# Mutating a minibinder against a CYTH domain-containing protein

The target is a CYTH domain-containing protein from Pontibacter.

Target sequence: MSRFLERESRVKQTKLYILENTSASLLNNKKWHRILGKLLNEGQSFKIKLLLSDRILTCDFIREIEVTSALFDETGNFIEYLESEFITLNRTEEMIGFLNELNINYLESSSQIIIMGYLK

Starting binder sequence: MEFLRDFKVDKNSPQRVQIFLYLIEVFGKYDGLSEEDIAEAQRLFVESVEAAKERGDESVSFN

Predicted structure:
Amino acid sequence: MSRFLERESRVKQTKLYILENTSASLLNNKKWHRILGKLLNEGQSFKIKLLLSDRILTCDFIREIEVTSALFDETGNFIEYLESEFITLNRTEEMIGFLNELNINYLESSSQIIIMGYLK
Amino acid sequence: MEFLRDFKVDKNSPQRVQIFLYLIEVFGKYDGLSEEDIAEAQRLFVESVEAAKERGDESVSFN
Repeated sequence: MSRFLERESRVKQTKLYILENTSASLLNNKKWHRILGKLLNEGQSFKIKLLLSDRILTCDFIREIEVTSALFDETGNFIEYLESEFITLNRTEEMIGFLNELNINYLESSSQIIIMGYLK
Repeated sequence: MEFLRDFKVDKNSPQRVQIFLYLIEVFGKYDGLSEEDIAEAQRLFVESVEAAKERGDESVSFN
């Protein structure tokens, strides 16, 4: 199957999953773009849980952002923003200030932040 | 589940408590815990929330 057809299939499958299995979207593509753009600019690593996977993936850095709705990780894996169930990243006061300014909800510890994309 | 251990959860936010219960499930599955072990971890978290409410604390840690 071509990469184009695989991408379309994954997006369609993800949209069906969202409709059936989540009660709310907590972030739109605009807010994801603001968060992920900041991570790109800083070269900051994070972990990401995709909706259709039981795995939590480590992204050492974002290689590039495609349009305003997707990213390439450091190894060339393509991830649509809508696939992102949540991310985790190291806590910095700079990131906390950024999230508060954007009125984005998060969970925090002394060292980590979790940003949820969906509510189940 | 070491990742979750020092997260603070506002005990007075039912949504955040619910989110954290779900996160225990996700990280438990990722770490290869059984359904029984995950359920026990969730039970202990709820117990910690209830204890924190009795003490008047604003938040709890998963332990």

All structures and binding effects described here were computed, and none should be taken as an experimental measurement.

## Asp6→Glu and Phe7→Met

With Asp6→Glu and Phe7→Met, the binder's predicted grip on the target was looser than before. In the starting design, loop residue Phe7 lay against the target's Leu107, Glu108, Ser109, Gln112 and Ile114, while Asp6 only grazed the surface. The variant could not be placed reliably, so its contacts were unknown. Losing the broad aromatic ring was a plausible cause, though the two mutations could not be separated. Neither was kept.

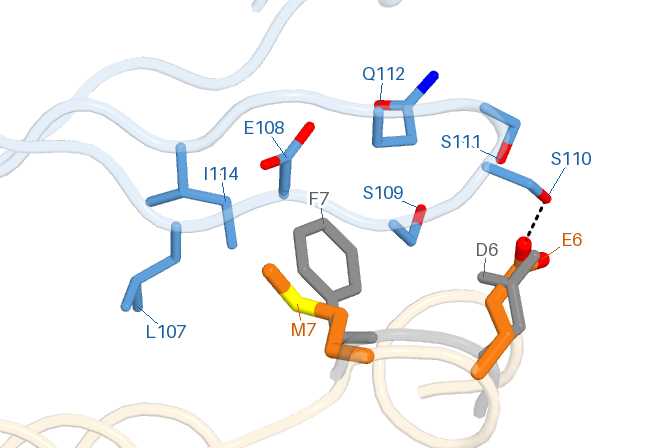
Asp6→Glu and Phe7→Met near target residues Leu107 to Gln112 and Ile114, with old side chains gray, new ones orange and the target's residues blue. Each close-up shows one of several predicted models, with close polar atoms joined by dashes; the description keeps to bonds found in a majority of the models.

## Tyr22→Lys

The model indicated that Tyr22→Lys greatly weakened the interface. Tyr22, in the binder's first helix, had both rested against and hydrogen-bonded to the target's Glu85 and Lys120, and no dependable binding position emerged without it. Lysine might seem a natural partner for glutamate, but it probably could not replace the ring, and its charge may have repelled Lys120. Tyrosine stayed.

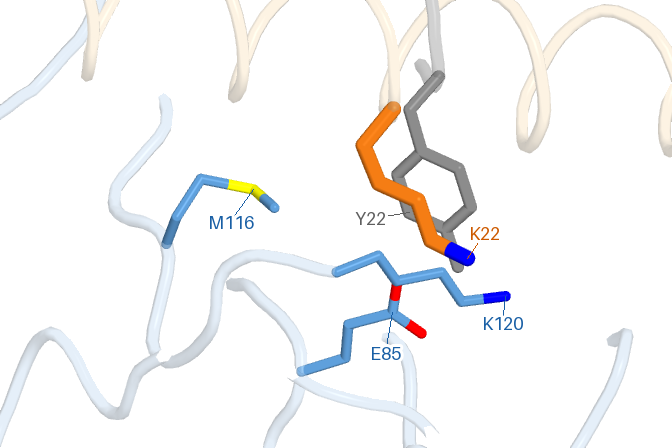
Tyr22→Lys beside target residues Glu85, Met116 and Lys120.

## Leu23→Gln and Val26→Asp

The binder with Leu23→Gln and Val26→Asp was predicted to bind far less well than the current lead, still the starting design. On the first helix, Leu23 had sat against the target's Phe86, Ile114 and Met116, and Val26 against its Lys49 and Phe86. The variant's placement was uncertain. Covering this largely hydrophobic patch with polar or charged groups would likely strip them of water with little in return, and the pair was dropped.

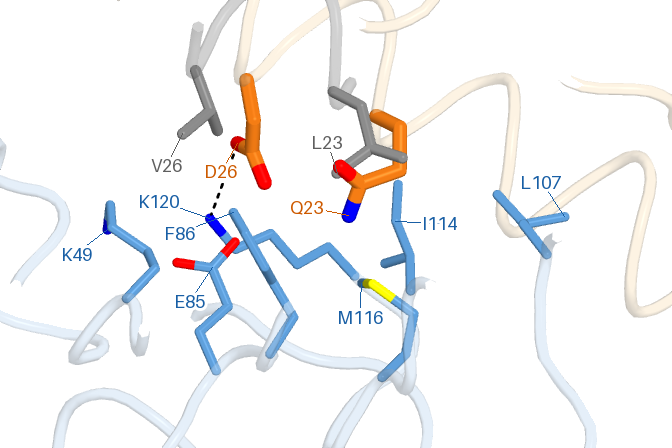
Leu23→Gln and Val26→Asp with target residues including Lys49, Phe86, Ile114 and Met116.

## Ile19→Ser

As a result of Ile19→Ser, predicted affinity was gained. Isoleucine in the first helix had touched the target's Met116 and Leu119, whereas serine reached only Met116. Elsewhere, binder Val9 met target Leu107, binder Gln15 met target Leu26, and binder Arg16 formed a hydrogen bond to target Asn105, although binder Val26 lost target Lys49. The smaller side chain may have let the helix settle differently. This variant became the current lead.

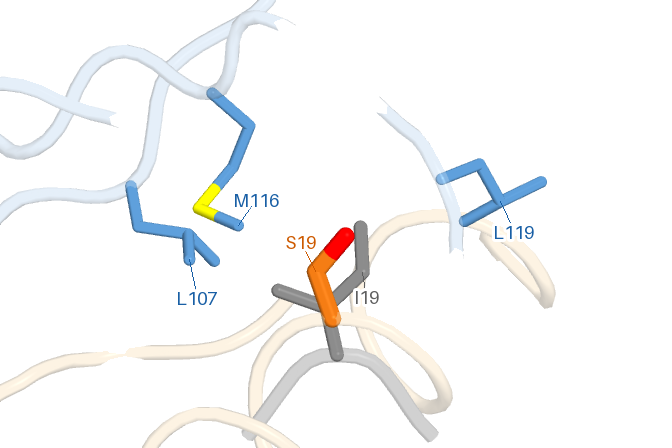
Ile19→Ser near target residues Leu107, Met116 and Leu119.

## Phe20→Met

The Phe20→Met variant's modelled hold on the target was looser than the current lead's. Phe20, in the first helix, had only brushed the target's Leu107. Methionine made no lasting contact, and binder Val9 also came away from Leu107. The ring may have supported the neighbouring loop, so phenylalanine could matter despite its marginal contact. It was retained.

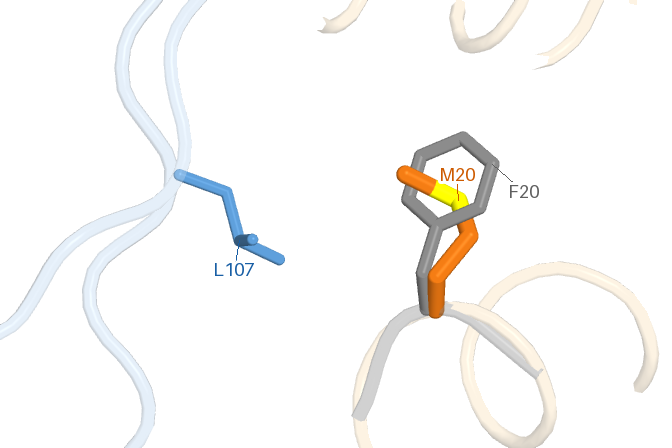
Phe20→Met near target residue Leu107.

## Gln15→Arg

According to the model, Gln15→Arg weakened the interface. Gln15, early in the first helix, had touched the target's Leu26 and hydrogen-bonded to its Asn105. Arginine kept Leu26 and reached the target's Leu119, but gave up Asn105, against which binder Arg16 also stopped packing. A long, charged side chain seemed a poor fit between these leucines, and it was not adopted.

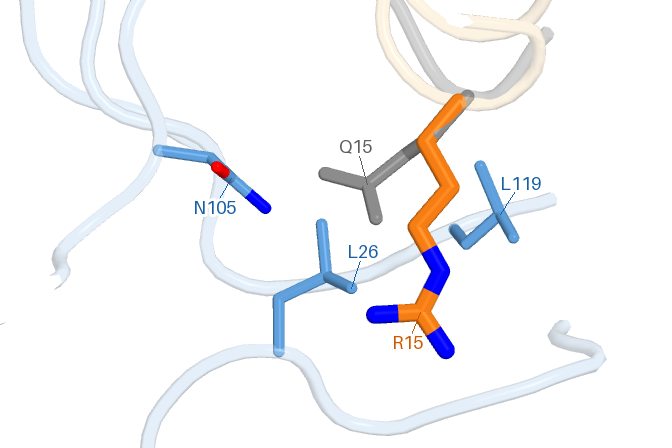
Gln15→Arg among target residues Leu26, Asn105 and Leu119.

## Arg16→Gln and Gln18→Arg

The binder with Arg16→Gln and Gln18→Arg was predicted to outbind the current lead. Both positions lay in the first helix. Gln16 kept contact with the target's Leu107 but lost arginine's hydrogen bonds to Asn105 and the Tyr106 backbone, and binder Val9 slipped off Leu107.

Arg18 preserved glutamine's packing on target Leu119 and its hydrogen bond to the target's Lys120 backbone, and added one to target Ser23. Arginine's reach may have helped, but neither mutation was tested alone. Both were carried forward.

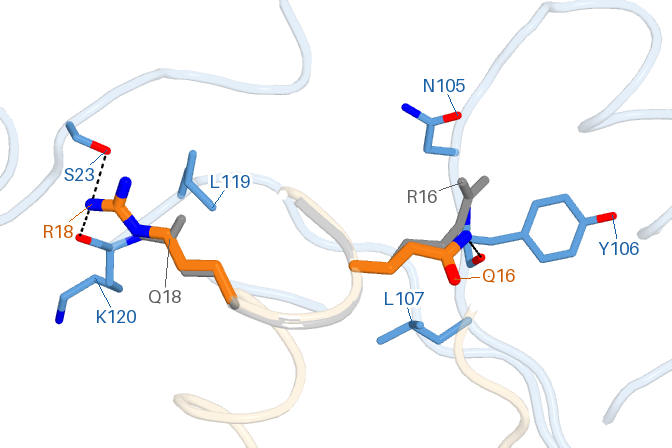
Arg16→Gln and Gln18→Arg with target residues Ser23, Asn105, Tyr106, Leu107, Leu119 and Lys120.

## Gln15→Val and Tyr30→Gln

With Gln15→Val and Tyr30→Gln, computed affinity rose. In the current lead, Gln15 now only skimmed the target's Leu26, Asn105 and Leu119, whereas valine sat firmly against Leu26 and Asn105. At the helix's other end, Gln30 gave up most of tyrosine's contact with target Ile56. A compact hydrophobic group beside the target's leucine could explain the gain, though the credit could not be divided. Both mutations joined the lead.

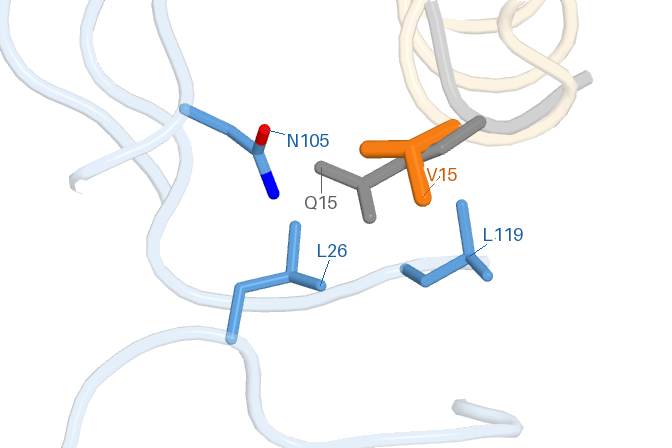
Gln15→Val beside target residues Leu26, Asn105 and Leu119.

## Ser48→Lys and Val49→Ala

The predicted grip of the Ser48→Lys and Val49→Ala variant was about as tight as before. These positions in the binder's second helix made no persistent contact with the target in either form, consistent with the neutral result. The lead was unchanged.

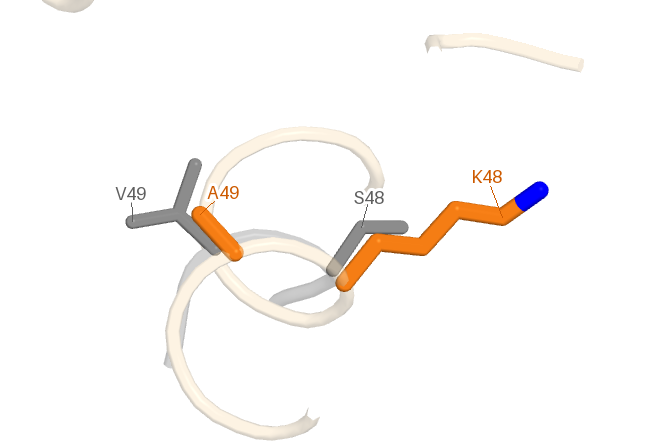
Ser48→Lys and Val49→Ala, with no target residue close enough to be drawn.

## Phe7→Leu and Arg18→Phe

In the model, Phe7→Leu with Arg18→Phe weakened the interface severely. Leu7 still reached the target's Leu107, Glu108 and Ile114, but no longer Ser109 or Gln112. Phe18, unable to form side-chain hydrogen bonds, lost those to the target's Ser23 and Lys120 backbone and scarcely met Leu119. Either loss could have been costly, and the variant was discarded.

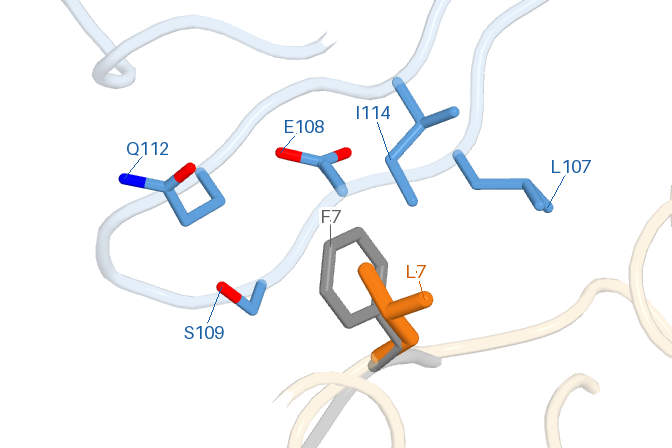
Phe7→Leu with target residues Leu107, Glu108, Ser109, Gln112 and Ile114.

## Lys11→Pro and Glu54→Ala

The binder with Lys11→Pro and Glu54→Ala was expected to bind more tightly than the current lead. Neither position, one in the loop and one in the second helix, steadily touched the target before or after, so contacts did not explain the gain. Proline can stiffen a loop and alanine suits a helix, making an effect on the binder's own shape conceivable. This variant became the current lead.

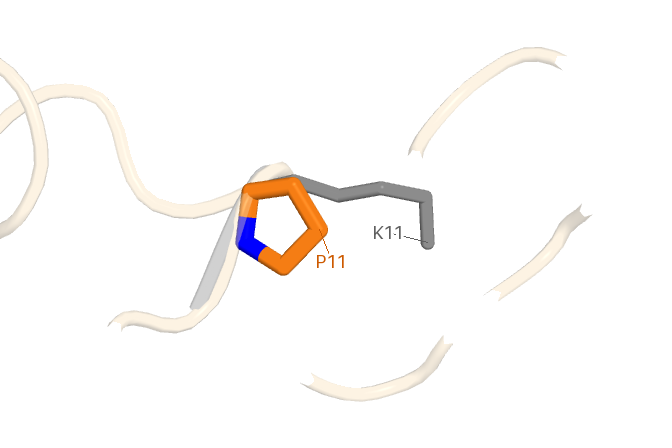
Lys11→Pro, with no target residue near enough to be shown.

## Asp6→Asn and Phe7→Asn

As a result of Asp6→Asn and Phe7→Asn, much predicted affinity was lost. Position 6 remained peripheral, while Asn7 merely grazed the target's Leu107, Glu108, Ser109 and Ile114 and missed Gln112. A small polar amide probably could not cover the surface that the ring had. Binder Tyr22 gained a hydrogen bond to target Lys120, but this did not compensate, and the lead stood.

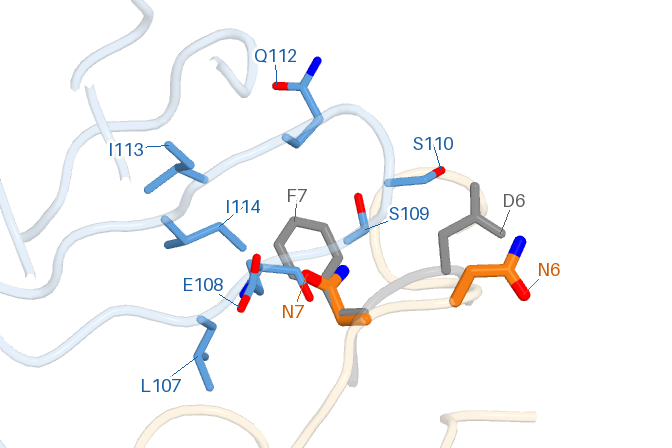
Asp6→Asn and Phe7→Asn near target residues including Leu107, Ser109, Gln112 and Ile114.

## Leu23→Ala and Phe27→Leu

With Leu23→Ala and Phe27→Leu, the modelled grip was essentially no tighter or looser. Ala23 lost the target's Phe86 and Ile114 and only brushed Met116. Leu27, a helical turn along, kept target Phe86 but lost Ile56.

The helix's contacts also shifted: binder Ser19 moved from target Met116 to Leu107, binder Phe20 joined it there, and binder Val15 traded target Leu26 for Asn105. This repacking may have offset the smaller nonpolar side chains. Neither mutation was kept.

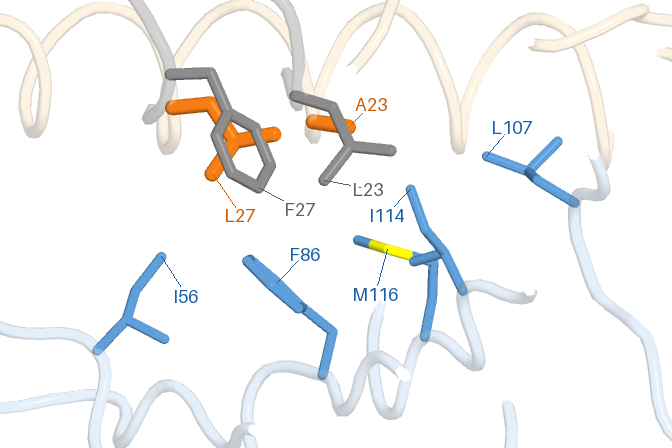
Leu23→Ala and Phe27→Leu facing target residues Ile56, Phe86, Leu107, Ile114 and Met116.

## Phe7→His and Gln16→Tyr

The model suggested that Phe7→His with Gln16→Tyr left the interface much weaker. His7 preserved phenylalanine's contacts except the one with target Gln112. Tyr16 kept target Leu107 and added packing and hydrogen bonds with Asn105 and Tyr106, the latter bond to its backbone. Binder Tyr22 also bonded to target Lys120.

Extra contacts thus did not guarantee a better prediction. Histidine's smaller, more polar ring may have suited the site poorly, though a cost from Tyr16 could not be excluded. The pair was set aside.

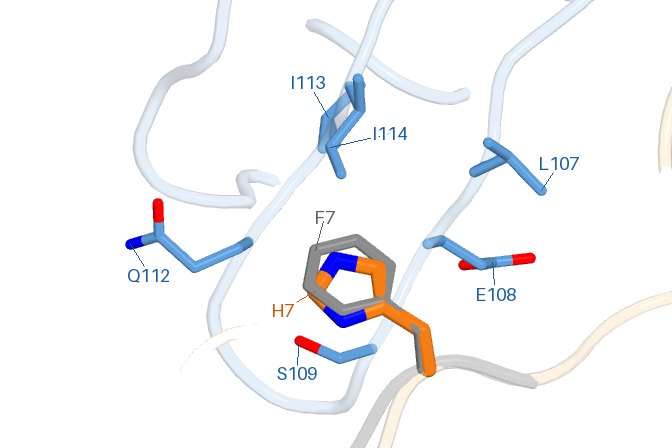
Phe7→His with target residues including Leu107, Glu108, Gln112 and Ile114.

## Phe3→His

The binder with Phe3→His roughly matched the current lead in predicted binding. Phe3, in the opening loop, had covered the target's Thr88, Gln112 and Ile114, while histidine made only faint contact with Gln112. Binder Val15, Gln16 and Tyr22 gained interactions with the target's Asn105, Tyr106 backbone and Lys120, respectively, perhaps balancing the loss. Phenylalanine remained, but appeared replaceable here.

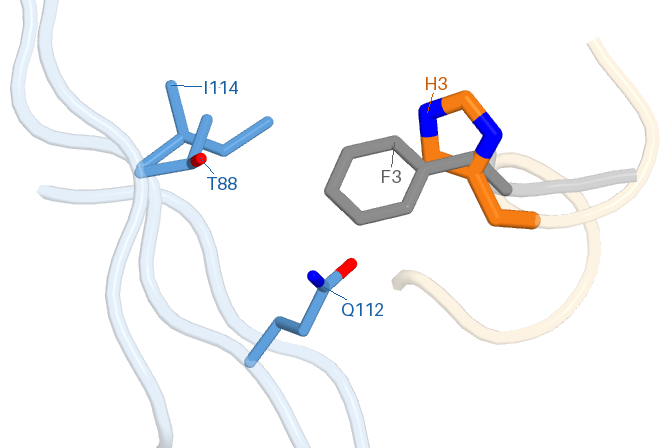
Phe3→His near target residues Thr88, Gln112 and Ile114.

## Phe7→Leu and Arg18→Ser

With Phe7→Leu and Arg18→Ser, computed affinity fell sharply. Leu7 held only the target's Glu108 and Ile114. Ser18 still touched target Leu119 but was presumably too short to keep arginine's hydrogen bonds. New contacts, including a salt bridge from binder Glu25 to target Lys120, did not rescue the variant. Because positions 7 and 18 again changed together, their separate costs stayed unknown, and both mutations were dropped.

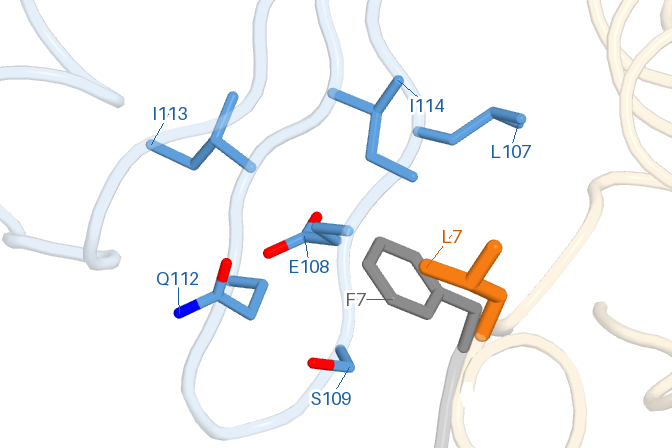
Phe7→Leu beside target residues including Leu107, Glu108, Gln112 and Ile114.

## Asp6→His

The Asp6→His variant's expected grip on the target was about the same as before. Both side chains just skimmed the target's Glu108, Ser109 and Ser110. Binder Gln16 gained a hydrogen bond to the target's Tyr106 backbone and binder Gln30 met target Ile56, without clear benefit. The mutation was not kept, but this tolerance pointed toward position 7 as the likelier problem when both loop residues had changed.

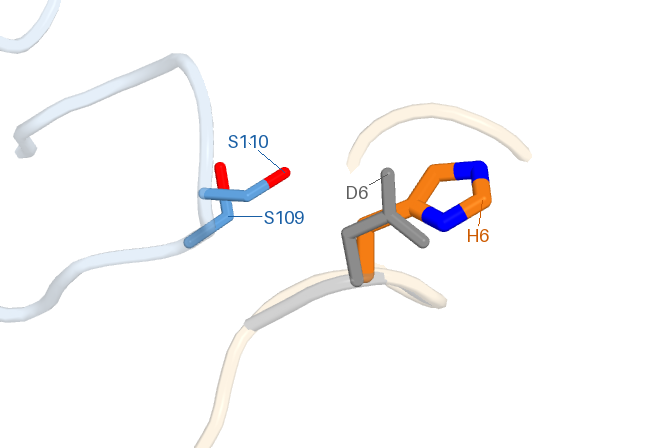
Asp6→His near target residues Ser109 and Ser110.

## Phe3→Arg and Gln16→Met

The model indicated that Phe3→Arg with Gln16→Met weakened the interface. Arg3 left the target's Thr88, Gln112 and Ile114 and only grazed its Lys47. Met16 touched target Leu107 as glutamine had, and binder Tyr22 gained a hydrogen bond to target Lys120. Since histidine had shed similar packing at little cost, a positive charge near Lys47 was a possible cause, as was the change at position 16. The lead stayed as it was.

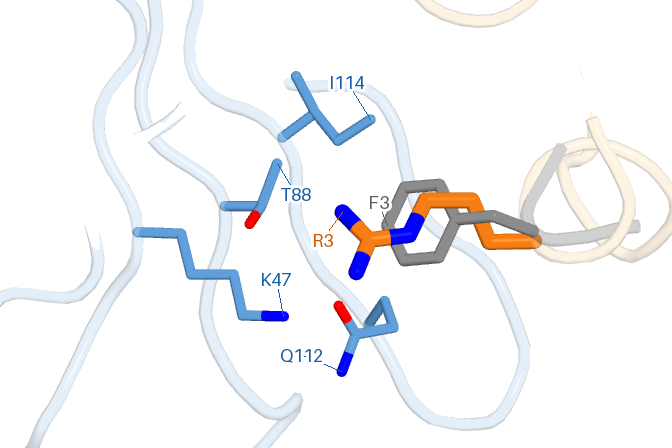
Phe3→Arg with target residues Lys47, Thr88, Gln112 and Ile114.

## Phe3→Met and Leu23→Met

The binder with Phe3→Met and Leu23→Met was predicted to bind about as well as the current lead. Met3 kept the target's Thr88 and Ile114 but lost Gln112, and Met23 kept the target's Phe86 and Ile114 but lost Met116. Binder Val15, Phe20 and Tyr22 picked up contacts elsewhere. Flexible, nonpolar methionine seemed an adequate substitute at both sites, but was not adopted.

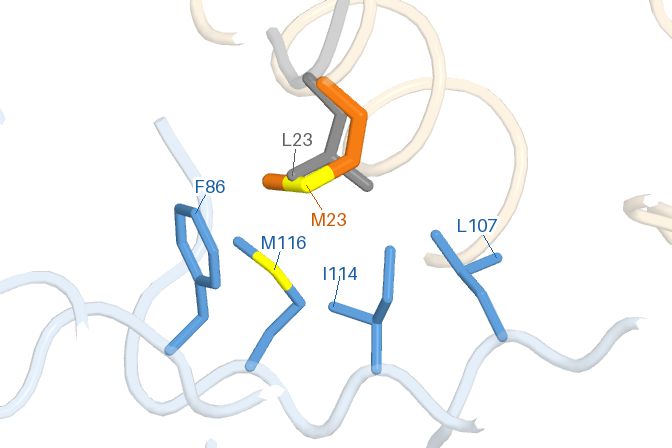
Leu23→Met facing target residues Phe86, Leu107, Ile114 and Met116.

## The resulting design and what the target favors

The best design overall carried Lys11→Pro, Gln15→Val, Arg16→Gln, Gln18→Arg, Ile19→Ser, Tyr30→Gln and Glu54→Ala. Its interface was modelled with confidence, and its predicted binding was far better than the starting design's.

Final binder sequence: MEFLRDFKVDPNSPVQVRSFLYLIEVFGKQDGLSEEDIAEAQRLFVESVEAAKARGDESVSFN

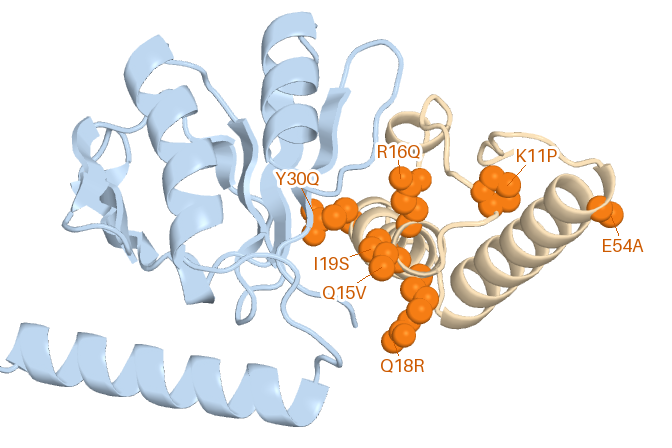
The final complex, with the target pale blue, the binder pale orange and side chains that differ from the start shown as orange spheres.

The predictions favored a binder that gripped with both its opening loop and its first helix. In the loop, they favored Phe7 spread across the target's Leu107, Glu108, Ser109, Gln112 and Ile114, beside a backbone hydrogen bond from binder Lys8 to target Glu108. Every variant that replaced Phe7 fared worse, although each also carried another mutation.

In the helix, they favored Tyr22 against the target's Glu85 and Lys120, and nonpolar residues at positions 23, 26 and 27 over the target's Phe86 and its neighbours, with some freedom in size at 23 and 27. Small Ser19 was preferred to isoleucine beside target Met116. Compact Val15 against target Leu26 and the long hydrogen-bond donor Arg18, reaching the target's Ser23 and Lys120 backbone, each arrived as part of a favorable pair.

Binder positions 3, 6, 48 and 49 appeared more forgiving. The predictions argued against lysine at 22, arginine at 15, methionine at 20, paired polar mutations at 23 and 26, and, above all, variants that gave up the phenylalanine at position 7.